# Nanobody substitutions at a helical surface of GET4

The nanobody studied here covers a mostly helical surface of Protein GET4 from *Arabidopsis thaliana*, where hydrophobic side chains lie among acidic and basic ones. All structures and binding outcomes below are computed predictions, not measurements.

Target sequence: MSRERIKRELPPVQEHIDKLRKVIEEGNYYGALQMYKSISARYVTAQRFSEALDILFSGACIELEHGLVNCGADLAILFVDTLVKAKSPCNDETLDRIRCIFKLFPRVPVPPHLVDVSDDEDVQNLQESLGEARSRVENLTSFLRAAIKWSAEFGGPRTGYPELHAMLGDYLYTECPELDMVRISRHFVRAEDPEKFASMLVNFMGRCYPGEDDLAIARAVLMYLSMGNMKDANFMMDEIKKQAETKNPELSESDLIQFISYLLETLQRDALPLFNMLRVKYKSSIDRDQLLNELLDEIAERFYGVQRKNPLQGMFGDIFKMMG

Starting nanobody: EVQLVESGGGLVQAGGSLRLSCAASGFTFSMQAMGWYRQAPGKQRVVVASIYKRHSTKYSNEVKGRFTISRDNAKNTVYLQMNSLKPEDTAVYYCAAGEPMYIREDSWGQGTQVTVSS

Structure prediction before any mutation:
Amino acid sequence: MSRERIKRELPPVQEHIDKLRKVIEEGNYYGALQMYKSISARYVTAQRFSEALDILFSGACIELEHGLVNCGADLAILFVDTLVKAKSPCNDETLDRIRCIFKLFPRVPVPPHLVDVSDDEDVQNLQESLGEARSRVENLTSFLRAAIKWSAEFGGPRTGYPELHAMLGDYLYTECPELDMVRISRHFVRAEDPEKFASMLVNFMGRCYPGEDDLAIARAVLMYLSMGNMKDANFMMDEIKKQAETKNPELSESDLIQFISYLLETLQRDALPLFNMLRVKYKSSIDRDQLLNELLDEIAERFYGVQRKNPLQGMFGDIFKMMG
Amino acid sequence: EVQLVESGGGLVQAGGSLRLSCAASGFTFSMQAMGWYRQAPGKQRVVVASIYKRHSTKYSNEVKGRFTISRDNAKNTVYLQMNSLKPEDTAVYYCAAGEPMYIREDSWGQGTQVTVSS
Repeated sequence: MSRERIKRELPPVQEHIDKLRKVIEEGNYYGALQMYKSISARYVTAQRFSEALDILFSGACIELEHGLVNCGADLAILFVDTLVKAKSPCNDETLDRIRCIFKLFPRVPVPPHLVDVSDDEDVQNLQESLGEARSRVENLTSFLRAAIKWSAEFGGPRTGYPELHAMLGDYLYTECPELDMVRISRHFVRAEDPEKFASMLVNFMGRCYPGEDDLAIARAVLMYLSMGNMKDANFMMDEIKKQAETKNPELSESDLIQFISYLLETLQRDALPLFNMLRVKYKSSIDRDQLLNELLDEIAERFYGVQRKNPLQGMFGDIFKMMG
Repeated sequence: EVQLVESGGGLVQAGGSLRLSCAASGFTFSMQAMGWYRQAPGKQRVVVASIYKRHSTKYSNEVKGRFTISRDNAKNTVYLQMNSLKPEDTAVYYCAAGEPMYIREDSWGQGTQVTVSS
């Protein structure tokens, strides 16, 4: 055979998008998913990352628009993985694409009869709805966690791009059937929006059982302090006092809140002995949650240079916390 | 309901200039990426320029250095300043909200005709 082997040119991206839209319209959602993956991989192998990203973005949006959350999330995660392979910078265009995908995830339906569990059919329907909601939360969380990691590696802040943290924190608070206030707070302290975080905590106090409000506030303030963020820690305390007077007037009687107030003053000074005395005096309040002690160890290291007992937590990195 | 109304097209000599405007309503304009697109006779609609939430811009290679996209969030308006126009720029010009690879089908308006004579 004397003919030179002609390298097959990849078609224009729009031709792929149009073909795959027809496959989805014909109801072949998994077939389309496999085609999106195969075609994007060929562009990646050819070092044509912009085209691979266009196909994956379009596919994620179209699958999510059709309610195919698992397929769309799979492509959204692959889109972020491809950003990493391409070493794509954390720029306005790519952040806009991530926002677009995020907005297409379906909202969790609010069941109209959550509290009536006397009917076996109603109980089974509620359990199935909660399972579907958990799957959607897992899919979206995996996507945004990958995006936060990507942003930290390729030109965003080391802790991840603040808007992505805000999106995930807000989603976890407003759309998840089960509230994990520690996880939510870890995102909000990195979102660079202490006003929104304070408002969210005040809303949480209106929805929760008595006796946990001071723990939620203490975690938030101590998380800011563990990052060295005195400004937002003080803002949080001031704003919570201002906004929460009518919703939880007994908050001013909490020993834990009193401890936090003294701690904020102590950290402005070279006062390690006072810091240690406060931890002893308020030990029973602090021991209500082991996380508080872990955060105080991180604060002592940051403000006073005290060596921590666990070297892995001495490197307070978002990556380890977000991966776990 | 999303509405996008393009204006400012017309007939112009090669080397001339035009400024297109797009008045937008029915969505939170300041939070949306906006773009200009064009469709020449017998061809597909293609992106010409994009402007993002934080005012970063992107241009097709055919128009870089000649066209400038801008936005006025107070007026809910996006603009396309077209300089050094060529006969190849002759097309119907459309604006749209969102990413070029995922435009909502109901967001296309009538467009505005730009004709560049030699």

Residues are numbered sequentially along each chain, without an antibody numbering scheme. Each mutant is made from, and compared with, the best design so far, called the parent.

## K53H/K58N

In the binder's CDR2, K53 forms a salt bridge with target E163 near the like charge of target R99, while K58 packs against target E93 and pairs with its charge. Does the K53H/K58N mutant bind more tightly than the parent?

Prediction: No, binding is much weaker. The mutant cannot be placed reliably on the target. Loss of the salt bridges is a plausible cause, although the effects of the two substitutions cannot be separated. The starting design remains the parent.

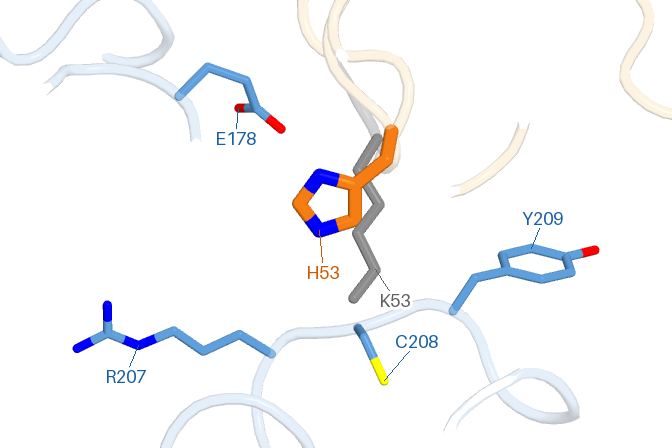
K53H with the parent overlaid on the mutant's pose, showing the old side chain in gray, the new one in orange, and target E178, R207, C208 and Y209 in blue. Each close-up shows one of several predicted models, with close polar atoms joined by dashes; some don't hold up in repeat predictions, and the text doesn't count them.

## Y102I

Y102, in the binder's CDR3, lies against target F57, C61, I62, E65, C100 and L104 and hydrogen bonds to E65. Can Y102I be regarded as beneficial for engaging the target?

Prediction: No, it is strongly detrimental. No dependable binding mode emerges, and tyrosine stays. Isoleucine is hydrophobic too, but it probably cannot cover this broad patch as a ring does, and it has no hydroxyl to offer target E65.

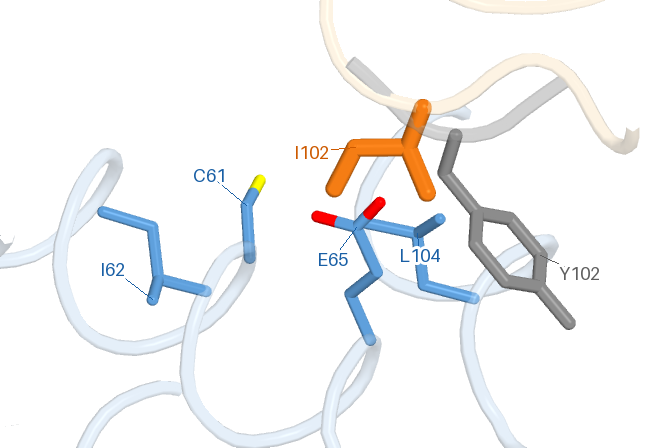
Y102I with the parent overlaid, beside target C61, I62, E65 and L104.

## K53R/M101W

Binder K53 pairs with target E163, and M101 in CDR3 rests against target D54 and F57. Does K53R/M101W make the binder less effective?

Prediction: No, it becomes far more effective, and this mutant is the new parent. R53 keeps the salt bridge to target E163 and adds packing, a salt bridge and a backbone hydrogen bond with target D96, though it remains near target R99. W101 lies against target V13, Q14, I17 and D54, with a hydrogen bond to D54 and a backbone hydrogen bond to target S58. Elsewhere, binder E99 gains contact with target C100, while binder Y52 and R54 give up some contact with target D92.

Arginine's broad charged group seems suited to spanning neighboring carboxylates, and tryptophan's large ring reaches additional helical surface. Either substitution or both could account for the gain.

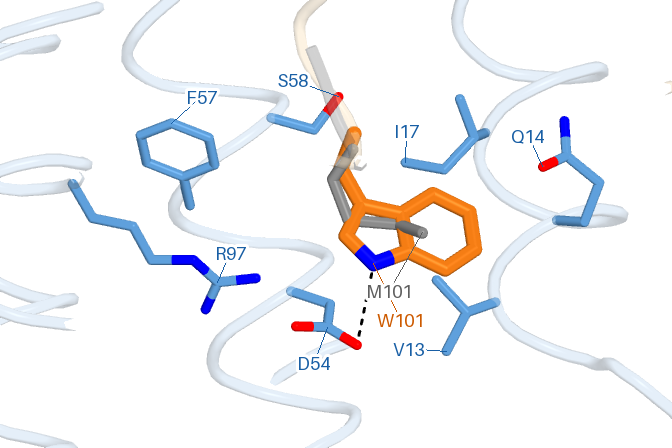
M101W among target V13, Q14, I17, D54, F57, S58 and R97.

## P100F

P100, in the binder's CDR3, only grazes target F57 and R97. Say we introduce P100F: gain, loss, or no real change in binding?

Prediction: A large loss. The modeled complex is uncertain, and proline is retained. Its light contacts do not explain the result. Proline may shape the loop that presents binder W101 and Y102, or a phenyl ring may simply not fit.

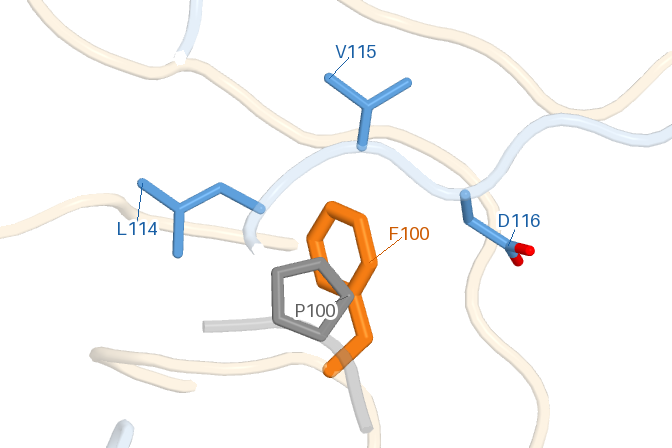
P100F with the parent overlaid, beside target L114, V115 and D116.

## R53E

Binder R53 forms salt bridges with target D96 and E163, with target R99 close by. What is the verdict on R53E, which reverses its charge?

Prediction: Highly detrimental. The mutant finds no convincing position on the target, so the parent stands. Glutamate would face the acidic residues that arginine pairs with, and that repulsion probably outweighs any attraction to target R99.

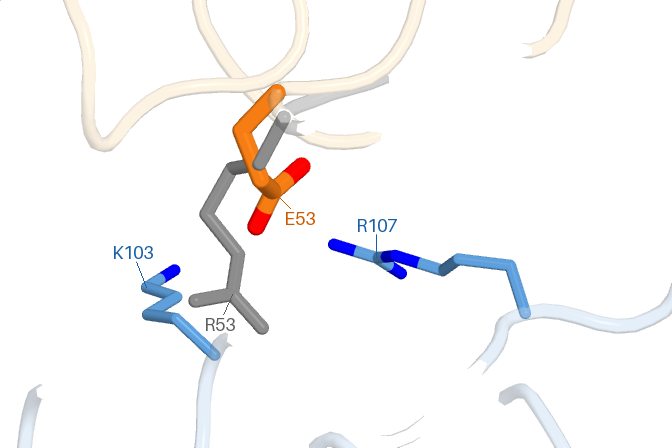
R53E with the parent overlaid, beside target K103 and R107.

## P100E

Consider P100E, which puts an acidic side chain where the binder's proline lightly touches target F57 and R97. Does it raise, lower, or preserve binding?

Prediction: It lowers binding sharply. No trustworthy arrangement results, and proline stays. Since an aromatic and an acidic replacement both fare badly, the likelier explanation is that CDR3 depends on proline's restricted backbone.

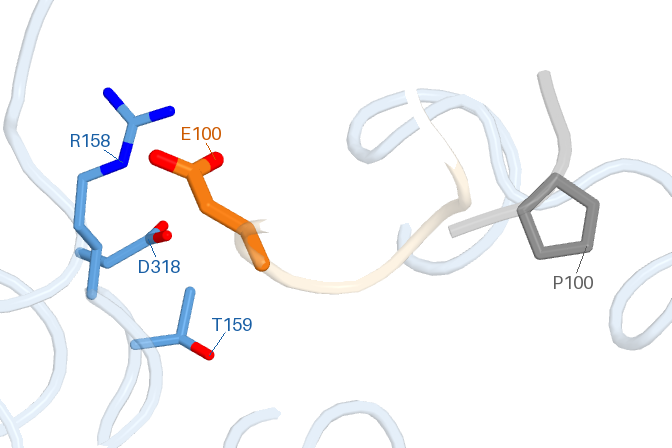
P100E with the parent overlaid, beside target R158, T159 and D318.

## R53Q

R53Q puts a neutral amide in place of the binder arginine that bridges target D96 and E163. Does this mutant bind more tightly than the parent?

Prediction: No, it binds much more weakly. Its placement is unresolved, and R53 is kept. Glutamine can hydrogen bond but cannot form salt bridges, which suggests that losing arginine's charge and reach is costly even without added repulsion.

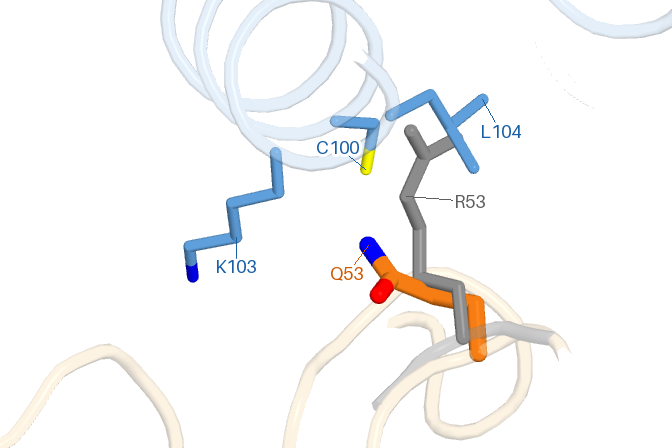
R53Q with the parent overlaid, beside target C100, K103 and L104.

## M31Q

M31, in the binder's CDR1, makes a backbone hydrogen bond with target R99. Can M31Q be counted as beneficial for engaging the target?

Prediction: Yes, it is beneficial, and it is carried forward. Q31 preserves the backbone interaction and adds hydrogen bonding to target R99. An amide oxygen is a better acceptor for arginine than methionine's sulfur, which probably explains the improvement.

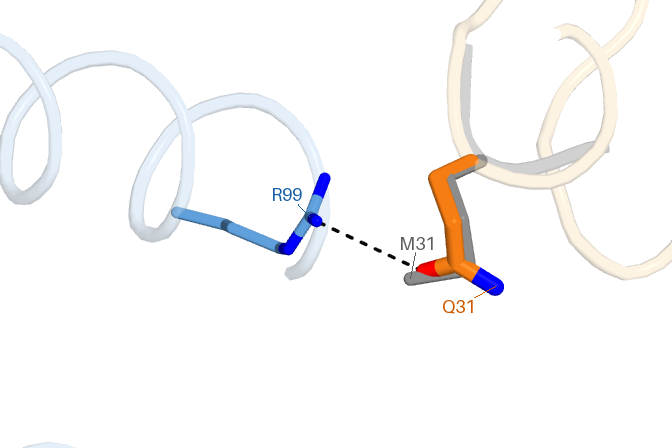
M31Q beside target R99.

## Q32K/R53N

Binder Q32, in CDR1, has no consistent contact with the target. Binder R53 packs against target D96 and R99 and forms salt bridges with target D96 and E163. Does Q32K/R53N render the binder less effective?

Prediction: Yes, far less effective. There is no reliable pose, and neither substitution is kept. The R53Q result suggests that replacing arginine with a neutral amide could be enough to cause the loss, so the effect of Q32K remains unknown.

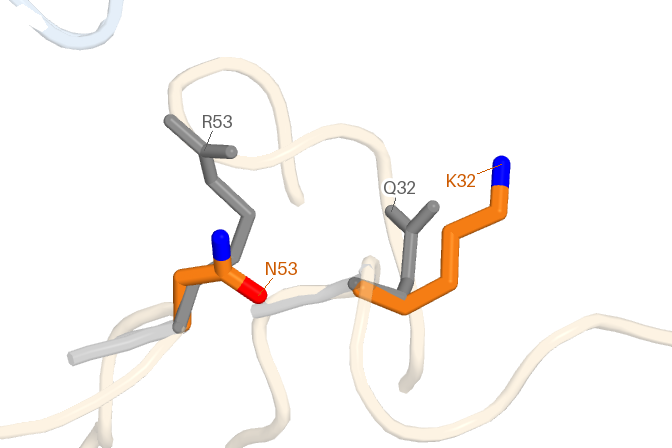
Q32K/R53N with the parent overlaid and no target residue near enough to draw.

## R53Y

Say we engineer R53Y into the binder, exchanging the arginine that contacts target D96, R99 and E163 for an aromatic side chain. Gain, loss, or no real change?

Prediction: A large loss, leaving the parent in place. Y53 packs against target R99 and hydrogen bonds to target R99 and E163, but this position loses its salt bridges and its hold on target D96. Binder R54 gains a salt bridge with target D92, while binder Q31 loses its backbone hydrogen bond to target R99. As with the other replacements for arginine, neutral contacts appear to be a poor exchange for a positive charge here.

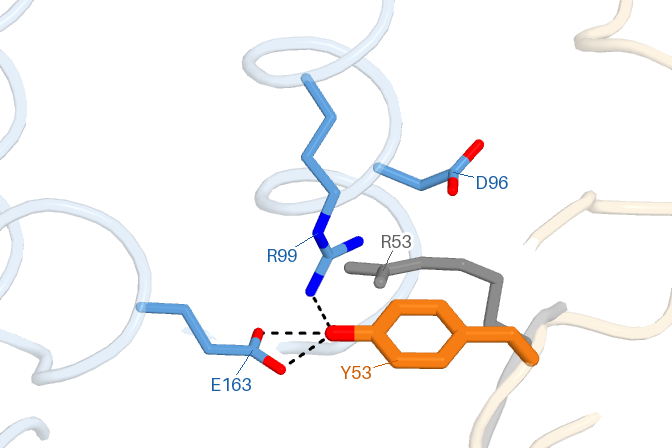
R53Y beside target D96, R99 and E163.

## Q32E/E99I

Binder Q32 has no steady partner on the target. Binder E99, in CDR3, lies against target F57, D96 and C100, with its negative charge close to that of D96. What is the verdict on Q32E/E99I?

Prediction: Beneficial, and both substitutions pass into the new parent. E32 forms a salt bridge with target K103, and I99 packs against target F57, D96 and R97. The gain may come from the new charge pair, from relief of the repulsion with target D96, or from both, since neither substitution is tested alone.

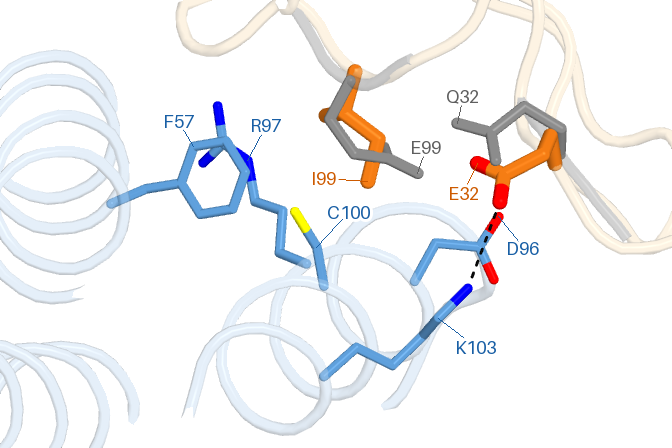
Q32E/E99I with target F57, D96, R97, C100 and K103.

## I99F

Consider I99F, which enlarges the binder side chain resting on target F57, D96 and R97. Does it raise, lower, or preserve binding?

Prediction: It roughly preserves binding, and the parent keeps I99. F99 touches the same residues and also target C100. Meanwhile, binder W101 loses contact with target I17, and the binder's framework residue Q44 trades a hydrogen bond to target D18 for packing against target Q14. These changes may offset one another, and the site seems to accept either nonpolar side chain.

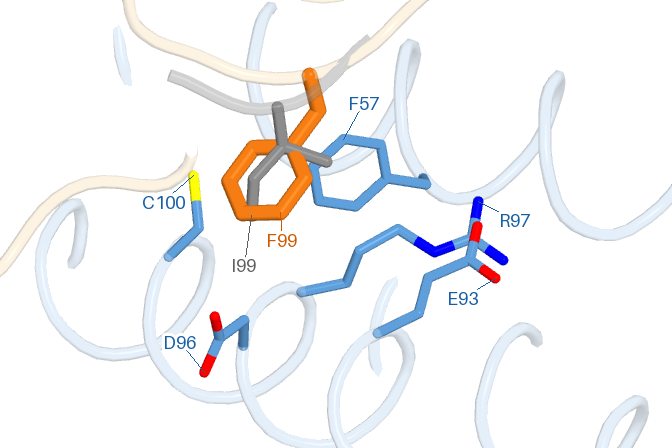
I99F among target F57, E93, D96, R97 and C100.

## R104W

Binder R104, in CDR3, only brushes target L104. Does the R104W mutant bind more tightly than the parent?

Prediction: No, binding is far weaker. The mutant has no well-defined position on the target, and arginine stays. So slight a contact does not explain the loss, though a bulky ring might disturb the conformation of CDR3.

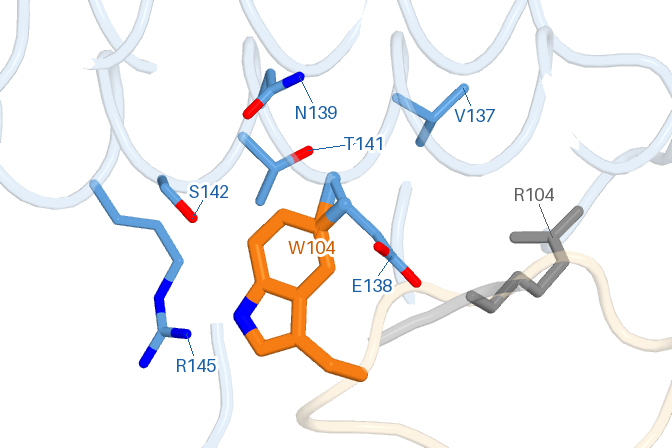
R104W with the parent overlaid, beside target V137, E138, N139, T141, S142 and R145.

## H55Y/K58H

In the binder's CDR2, H55 makes no lasting target contact, whereas K58 packs against target E93 and forms a salt bridge with it. Can H55Y/K58H be regarded as beneficial?

Prediction: No, it is severely detrimental. No credible complex emerges, and the parent is unchanged. Both mutants that replace K58 fare badly, consistent with a need for its salt bridge, but each carries another substitution that could be responsible.

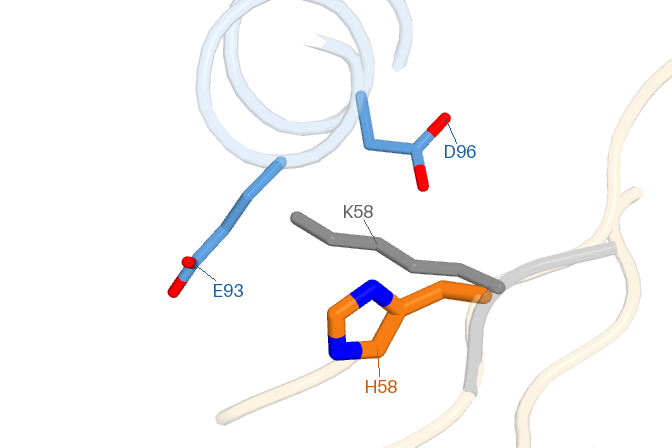
K58H with the parent overlaid, beside target E93 and D96.

## What this surface wants from a binder

The best design in the series is M31Q/Q32E/K53R/E99I/M101W. It is predicted to bind far better than the starting nanobody, with a confidently modeled interface.

Its sequence: EVQLVESGGGLVQAGGSLRLSCAASGFTFSQEAMGWYRQAPGKQRVVVASIYRRHSTKYSNEVKGRFTISRDNAKNTVYLQMNSLKPEDTAVYYCAAGIPWYIREDSWGQGTQVTVSS

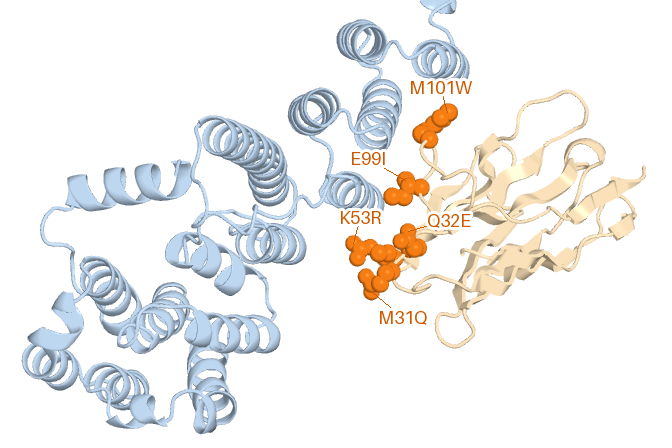
The whole final complex, with GET4 in pale blue, the nanobody in pale orange, and side chains that differ from the start as orange spheres.

In CDR3, the predictions favor large aromatic side chains that can also hydrogen bond. Binder W101 reaches from target V13 and I17 to D54, and binder Y102 covers the patch around target F57 while bonding to E65. Beside them, the binder does best with proline at 100 and a nonpolar residue, isoleucine or phenylalanine, at 99.

Around this core, the predictions favor complementary charge and polarity. Binder R53 pairs with target D96 and E163, and binder K58 with target E93, while binder Y52, R54 and S56 gather around target D92. In CDR1, an amide at 31 meets target R99 and an acid at 32 meets target K103.

The predictions argue against neutral or acidic residues at binder position 53, a smaller aliphatic residue at 102, replacement of P100, and tryptophan at 104. Removing K58 also looks risky, on less direct evidence. The results at binder positions 100 and 104 suggest that a residue with little target contact is not necessarily free to change.